User: The target is an acyl carrier protein from Bacteroidota.

Target sequence: MSQTDIYYRIRRILSFNFNVEDHGNLYTASLNNQLGLSPMELNLLLYHIEQSFNIKLKDGLETEVSSLNQLVSYVSHEVNRKNLN

Starting binder: NNRKGLSKANKKEIEKLEKMRAVVKKKIMPLVKKYQKAIDEIQKVEKESGGGGAEAEKIIAELHKIQQELEDEGAPLLEIMQALQDMIDEIEAQ

Co-folded model of the target and the binder:
């Protein structure tokens, strides 16, 4: 699954659950300052990602990622690791 | 990754901090689930009302208030999560 596919799937989650607009380039957007996600909303986003991609994200990831591209990169790594196994 | 070259004692301290972080996360997860329930109810009310109406708007406003209360309840736990991560980062920078 490509990083582009993962990015747009996360964009759909953001649009549906968090009222983030589904147009424009948000790849480098800050999750808090630009996308407006509270810490609680970030935890919920990670939960949705785990369910949508059928992956497990490590505890504490919510304190390590600050931008959408960082999140996409981490999710891409976990999705591709799972597919190699 | 940043644990390359860390002493055995420092690796044990990070493990302890990670366990404490997991305990705090378990306290946060019920709040996250209640937040999702509020989102689900808002979407249900919007669907059943055809996207409008004064009664639907009142119910949605109460659900948004519940979401804010969950944010307020979770804030001190999330501050502890950040403090634990800062401590781990400090050890890894040694």
């Amino acid at each position: 699954m490509s990083q582009t596919d993962i990015y747009y799937r996360i964009r759909r989650i953001l649009s549906f659950n968090f009222n983030v607009e589904d147009h424009g380039n948000l790849y480098t957007a800050s999750l808090n300052n630009q996308l407006g996600l509270s810490p609680m909303e970030l935890n919920l986003l990670l939960y949705h990602i785990e369910q949508s991609f059928n992956i497990k994200l490590k505890d504490g990831l919510e304190t390590e990622v600050s931008s959408l591209n960082q999140l996409v990169s981490y999710v891409s790594h976990e999705v591709n690791r799972k597919n190699l196994n | 990754n940043n644990r390359k070259g860390l002493s055995k004692a420092n690796k044990k301290e990070i493990e302890k901090l990670e366990k404490m972080r997991a305990v705090v996360k378990k306290k946060i997860m019920p709040l996250v689930k209640k937040y999702q329930k509020a989102i689900d109810e808002i979407q249900k009310v919007e669907k059943e009302s055809g996207g409008g109406g004064a009664e639907a708007e009142k119910i949605i406003a109460e659900l948004h208030k519940i979401q804010q209360e969950l944010e307020d309840e979770g804030a001190p736990l999330l501050e502890i999560m950040q403090a634990l991560q800062d401590m781990i980062d400090e050890i890894e920078a040694q």

All structures and binding effects here are computed estimates that would need confirming by experiment.

Which way does affinity move with the binder's Arg21 to Gln?

Model: Downward, in the prediction. Arg21, on the first helix, hydrogen-bonds to the backbone of target Asp59. Shorter, uncharged Gln may not reach it, and the variant cannot be placed reliably. Arg stays.

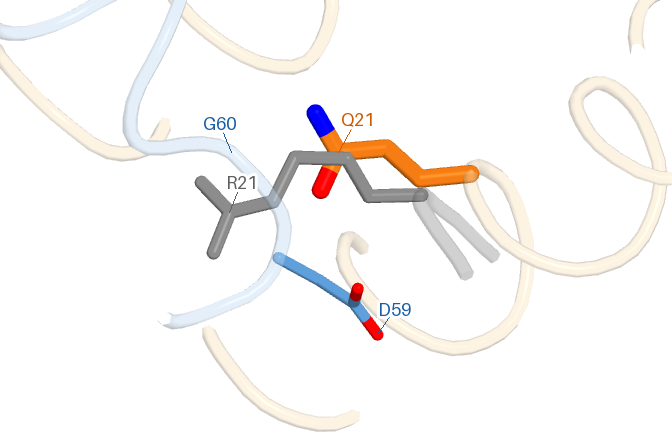
Arg21 to Gln overlaid on the earlier pose near target Asp59 and Gly60, with the old side chain gray, the new one orange and target residues blue. Each close-up shows one of several predicted models, with close polar atoms joined by dashes; the text counts only contacts that most of the models share.

User: How would Leu78 to Ala change engagement with the target?

Model: It weakens predicted engagement. Leu78, on the binder's second helix, rests against target Pro39. Ala probably leaves that ring uncovered, and the binding arrangement becomes uncertain, so Leu stays.

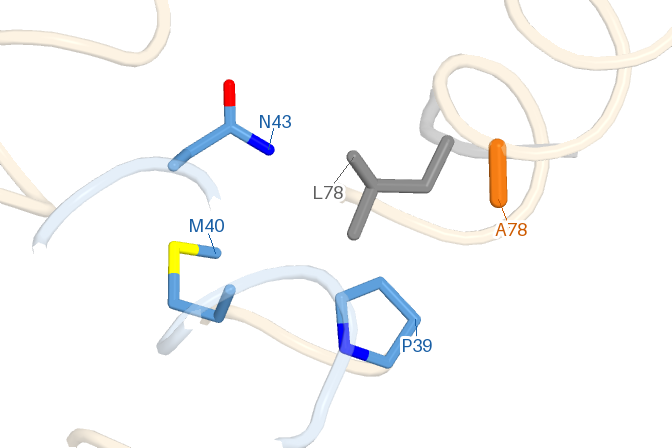
Leu78 to Ala on the earlier pose, near target Pro39, Met40 and Asn43.

User: Do Arg21 to Leu, Leu70 to Lys and Leu78 to Gln together help, hurt or make no difference?

Model: They help predicted binding, and this variant becomes the running best. Leu21 gives up the hydrogen bond and only grazes target Asp59. Lys70 brushes target Met40 as Leu did, and Gln78 keeps the contact with target Pro39. These contacts don't explain the gain, and no single substitution can take the credit.

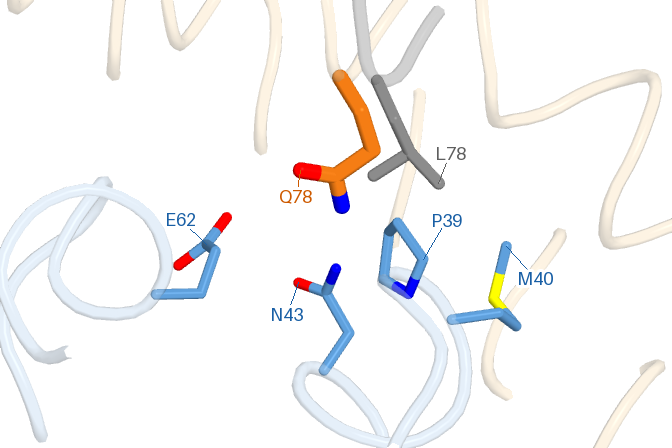
Leu78 to Gln beside target Pro39, Met40, Asn43 and Glu62.

User: If Gln78 to Asn were the only difference from the running best, would binding stay the same?

Model: No, it is predicted to fall sharply, with no dependable pose. Asn keeps the amide but is a carbon shorter, which suggests that reach toward target Pro39 matters. Gln stays.

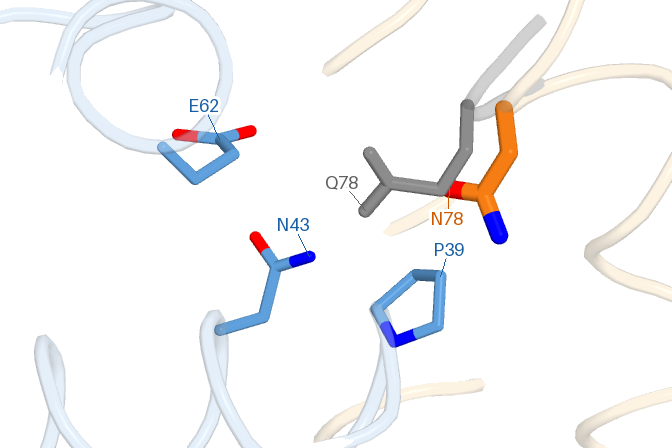
Gln78 to Asn on the earlier pose, near target Pro39, Asn43 and Glu62.

User: Where does Gln36 to Met take affinity?

Model: Far downward, as modelled. Gln36, on the first helix, lies against target Leu44 and hydrogen-bonds to target His48. Met could supply the nonpolar contact but is a poor hydrogen-bond partner, perhaps why no clear pose emerges. Gln stays.

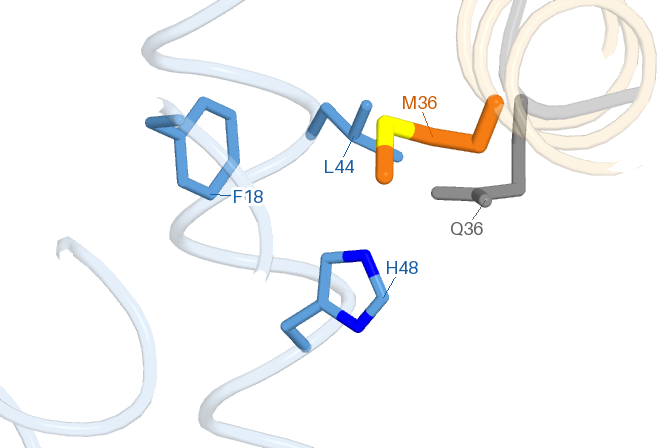
Gln36 to Met on the earlier pose, near target Phe18, Leu44 and His48.

User: What would Val32 to Asn do to engagement?

Model: It greatly weakens predicted engagement and leaves the pose uncertain. The binder's Val32 nestles among target Met40, Asn43 and Leu44. Burying a polar amide in this largely greasy patch is probably costly, so Val stays.

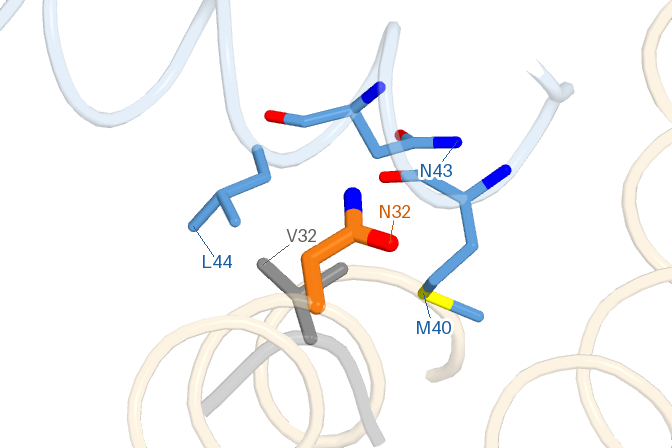
Val32 to Asn on the earlier pose, near target Met40, Asn43 and Leu44.

User: How do you rate Gln85 to His?

Model: It helps predicted binding and joins the running best. Like Gln, His85 on the second helix meets target Thr63 and Glu64, while the binder's Met81 gains contact with target Gly60 and Thr63. The flat ring may seat this end of the helix more snugly.

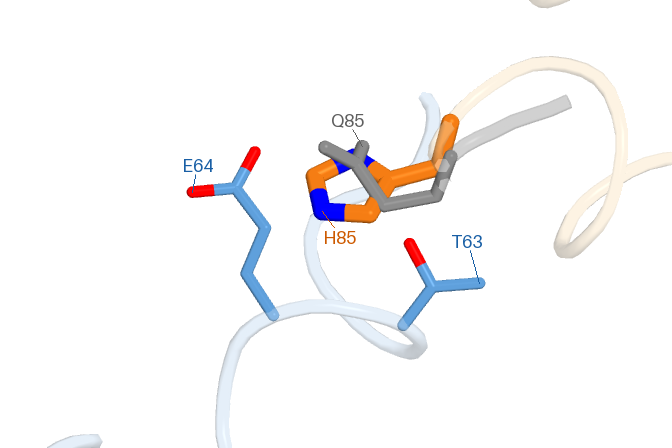
Gln85 to His beside target Thr63 and Glu64.

User: With only Lys33 to Leu, would binding hold steady?

Model: No, it is expected to decrease, so Lys stays. On the first helix, Lys33 skims target Tyr47, whereas Leu presses against it. That closer contact doesn't explain the loss.

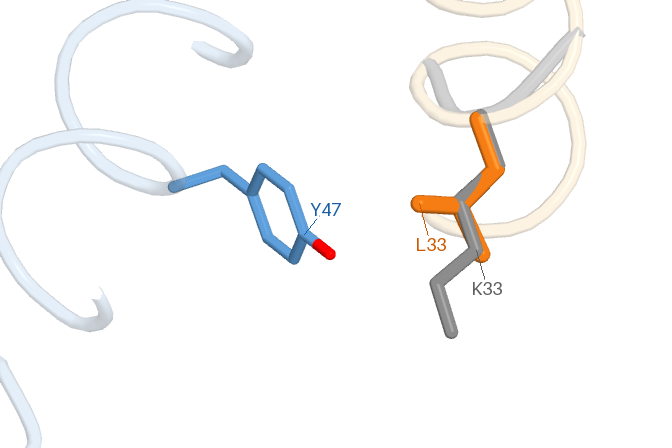
Lys33 to Leu beside target Tyr47.

User: Which direction does affinity go with Leu31 to Phe?

Model: Steeply downward, by prediction, and the pose is unreliable. The binder's Leu31 makes only slight contact with target Met40. A rigid ring may crowd this spot or disturb the binder's own helices. Leu stays.

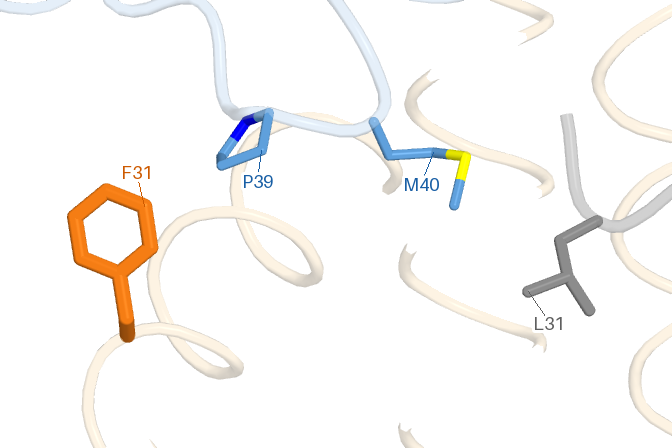
Leu31 to Phe on the earlier pose, near target Pro39 and Met40.

User: How would Lys25 to Ala affect engagement?

Model: It weakens modelled engagement severely. From the first helix, Lys25 hydrogen-bonds to target Asn43, lies along Asp59 and forms a salt bridge with Glu62. Ala has neither the reach nor the charge for this acidic patch, which likely explains why it finds no convincing pose. Lys stays.

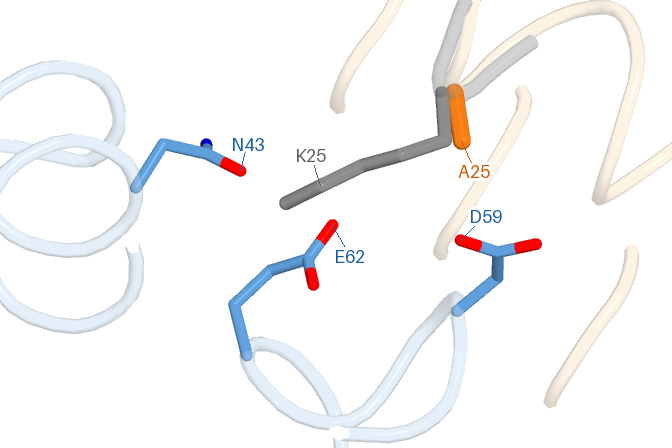
Lys25 to Ala near target Asn43, Asp59 and Glu62.

User: Is Gln36 to Lys helpful, harmful or neutral?

Model: Very harmful in the prediction, with the placement again unresolved. Lys is polar, but it is charged and only donates hydrogen bonds. Taken with the Met variant, this suggests target His48, beside Leu44, suits a neutral amide. Gln stays.

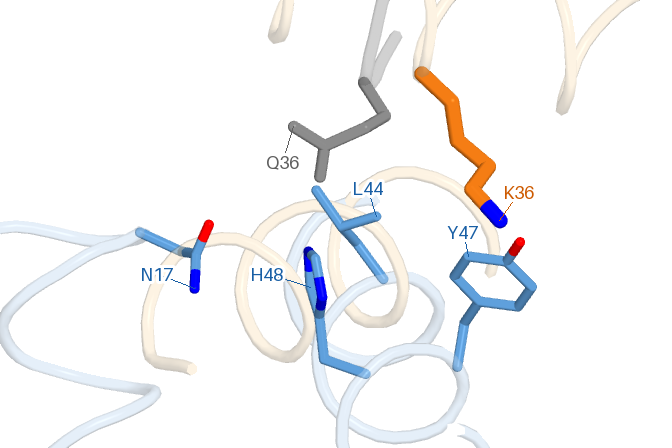
Gln36 to Lys on the earlier pose, near target Asn17, Leu44, Tyr47 and His48.

User: If Gln78 to Phe were the sole change, would binding remain the same?

Model: No, it is predicted to increase, and Phe enters the running best. In the current pose, Gln78 only grazes target Pro39, Asn43 and Glu62. Phe sits firmly against Pro39 and Met40, nonpolar partners well suited to an aromatic ring. That apparently outweighs the binder's Tyr35 losing contact with target Glu41.

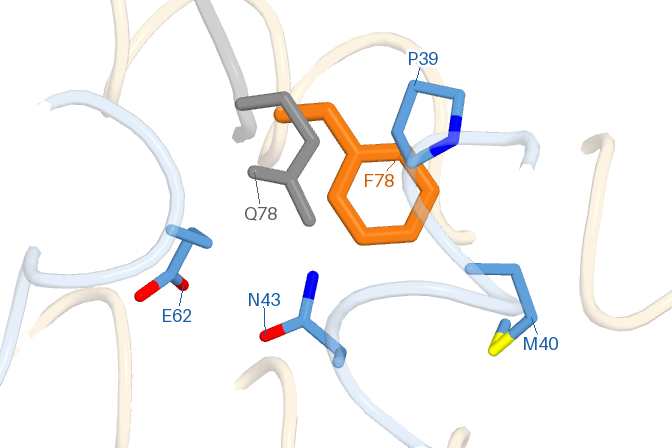
Gln78 to Phe beside target Pro39, Met40, Asn43 and Glu62.

User: Which way does affinity shift with Phe78 to Leu?

Model: Far downward, as computed. Leu still touches target Pro39 but loses Met40. The binder's Tyr35 hydrogen-bonds to target Glu41, and its Gln43 to the backbone of target Phe16, yet these don't compensate. Covering both Pro39 and Met40 seems to be the advantage of Phe, which stays.

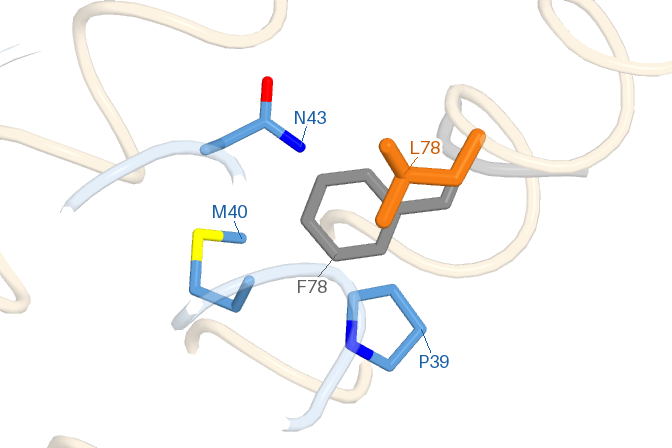
Phe78 to Leu beside target Pro39, Met40 and Asn43.

User: How would Leu21 to Arg alter engagement?

Model: It strengthens predicted engagement and is carried forward. Leu hardly reaches target Asp59, whereas Arg lies against target Gly60, hydrogen-bonds to its backbone and to Thr63, and forms a salt bridge with Glu64. These gains appear to outweigh the like charge of nearby target Lys58 and the loss of a hydrogen bond from the binder's His85 to Thr63. The earlier triple substitution may thus have improved despite losing Arg.

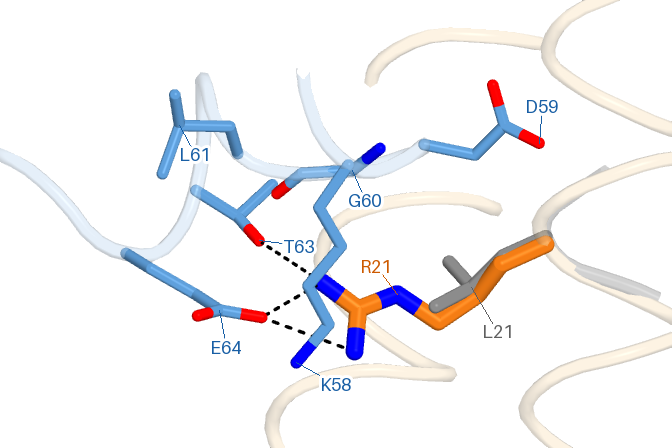
Leu21 to Arg beside the target stretch from Lys58 to Glu64.

User: Does Glu71 to Lys help, hurt or do neither?

Model: It hurts predicted binding badly and yields no trustworthy pose. Glu71, on the second helix, accepts a hydrogen bond from target Ser38 and leans on Met40. Lys cannot accept that bond, a plausible cause of the loss. Glu stays.

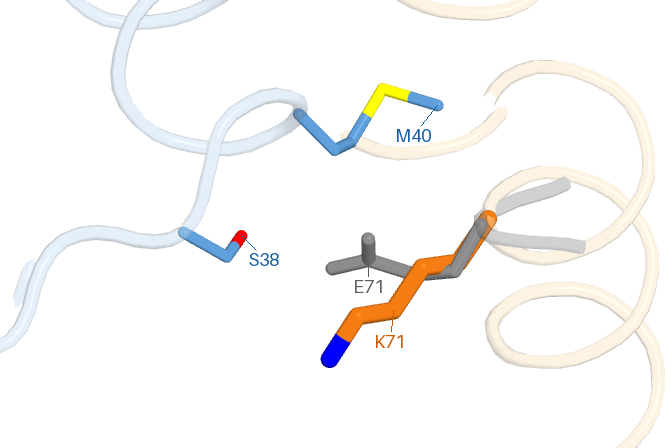
Glu71 to Lys on the earlier pose, near target Ser38 and Met40.

User: Would binding be unchanged with Tyr35 to Phe, Gln36 to Ile and Lys70 to Asn together?

Model: No, it is predicted to drop steeply, and none is kept. Phe35 retains target Met40 and Leu44, and Asn70 brushes Met40 as Lys did. Ile36 touches target Leu44 and Tyr47 but forfeits the His48 hydrogen bond, while the binder's Val32 loses Met40. The missing bond fits the other results at position 36, though its effect isn't isolated here.

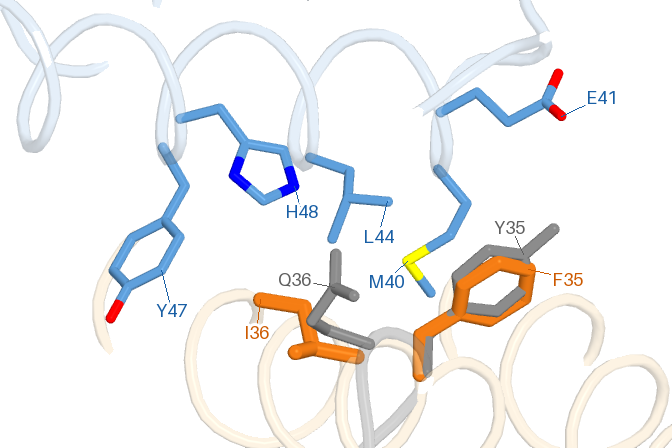
Tyr35 to Phe and Gln36 to Ile beside target Met40, Glu41, Leu44, Tyr47 and His48.

User: Where does affinity go with Met29 to Tyr?

Model: Essentially nowhere, in the prediction, so Met stays. On the first helix, Met29 rests on target Tyr47, whereas Tyr hydrogen-bonds to target Glu50 and Lys56. The binder's Val32 trades target Met40 for Tyr47, His85 regains its bond to target Thr63, and Glu71 loses its bond to target Ser38. Gains and losses seem to cancel.

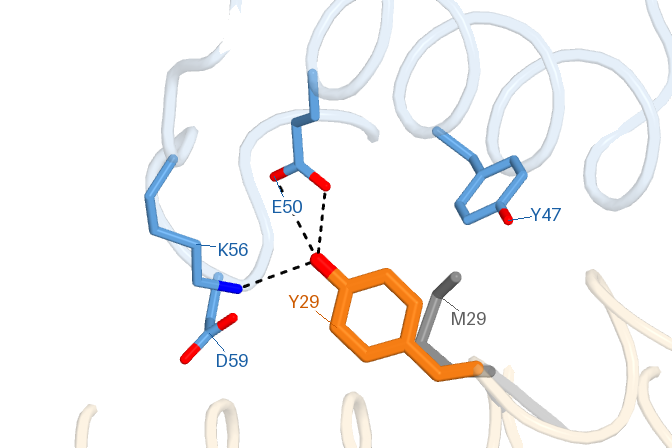
Met29 to Tyr near target Tyr47, Glu50, Lys56 and Asp59.

User: How would Met81 to Arg change engagement?

Model: It greatly weakens predicted engagement, so Met stays. Met81, on the second helix, lies against target Gly60 and Thr63. Arg instead hydrogen-bonds to target Asn43 and pairs with Glu62. The binder's Lys25 gains a salt bridge to target Asp59, but its Arg21 loses the hydrogen bonds to Gly60 and Thr63. The added charge may upset a network its neighbours already serve.

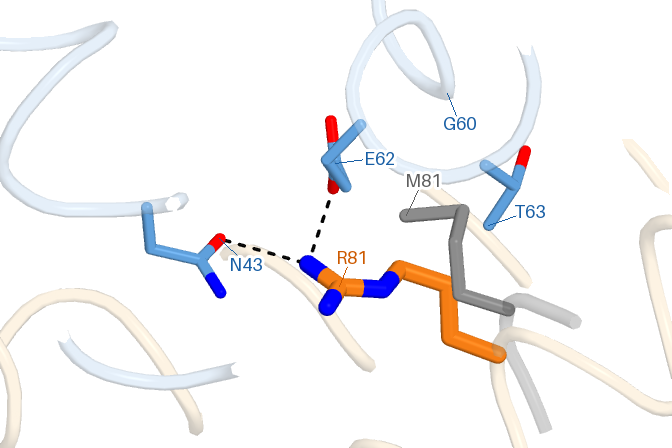
Met81 to Arg beside target Asn43, Gly60, Glu62 and Thr63.

User: How does Phe78 to Trp rate?

Model: It hurts predicted binding heavily, and the variant has no settled pose. The double ring is probably too bulky for the space Phe fills against target Pro39 and Met40. Phe stays.

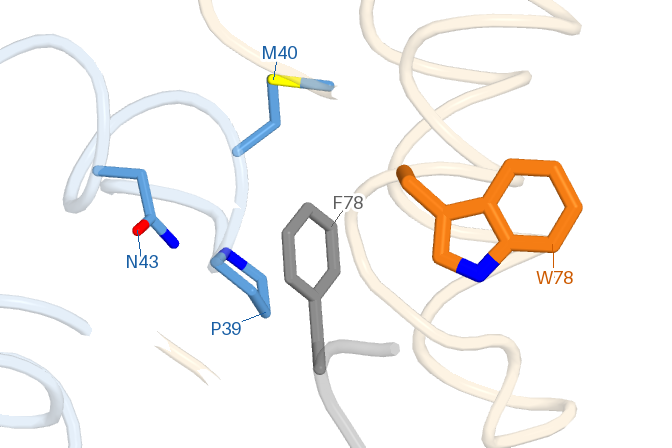
Phe78 to Trp on the earlier pose, near target Pro39, Met40 and Asn43.

User: Which design is best overall, and what does this target want from a binder?

Model: The best is the variant that restores Arg21. It differs from the start by Leu70 to Lys, Leu78 to Phe and Gln85 to His, and is predicted to bind far better, with a confidently modelled interface.

Final binder: NNRKGLSKANKKEIEKLEKMRAVVKKKIMPLVKKYQKAIDEIQKVEKESGGGGAEAEKIIAELHKIQQEKEDEGAPLFEIMQALHDMIDEIEAQ

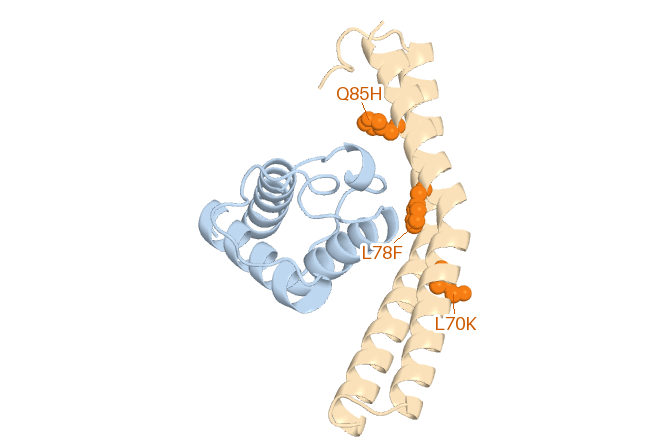
The final complex, with the target pale blue, the binder pale orange and side chains that differ from the start as orange spheres.

The predictions favor well-fitted nonpolar cover over target Pro39, Met40 and Leu44, supplied by the binder's Val32, Tyr35 and Phe78. At position 78, Phe appears to be the best size, with Leu too small and Trp too large.

Around that patch, they favor specific polar partners on the binder: an amide at 36 for target His48, an acid at 71 for target Ser38, and long, positive side chains at 21 and 25 for target Glu64 and Glu62. Uncharged Met81 and the ring of His85 suit the surface around target Thr63. Position 29 accepts Met or Tyr, and Lys70 is never tested alone.

The predictions argue against a polar amide at 32, an aromatic ring at 31, Leu at 33 and positive charge at 36, 71 or 81. They also favor preserving the existing hydrogen bonds, since new contacts that displace them often bring no predicted gain.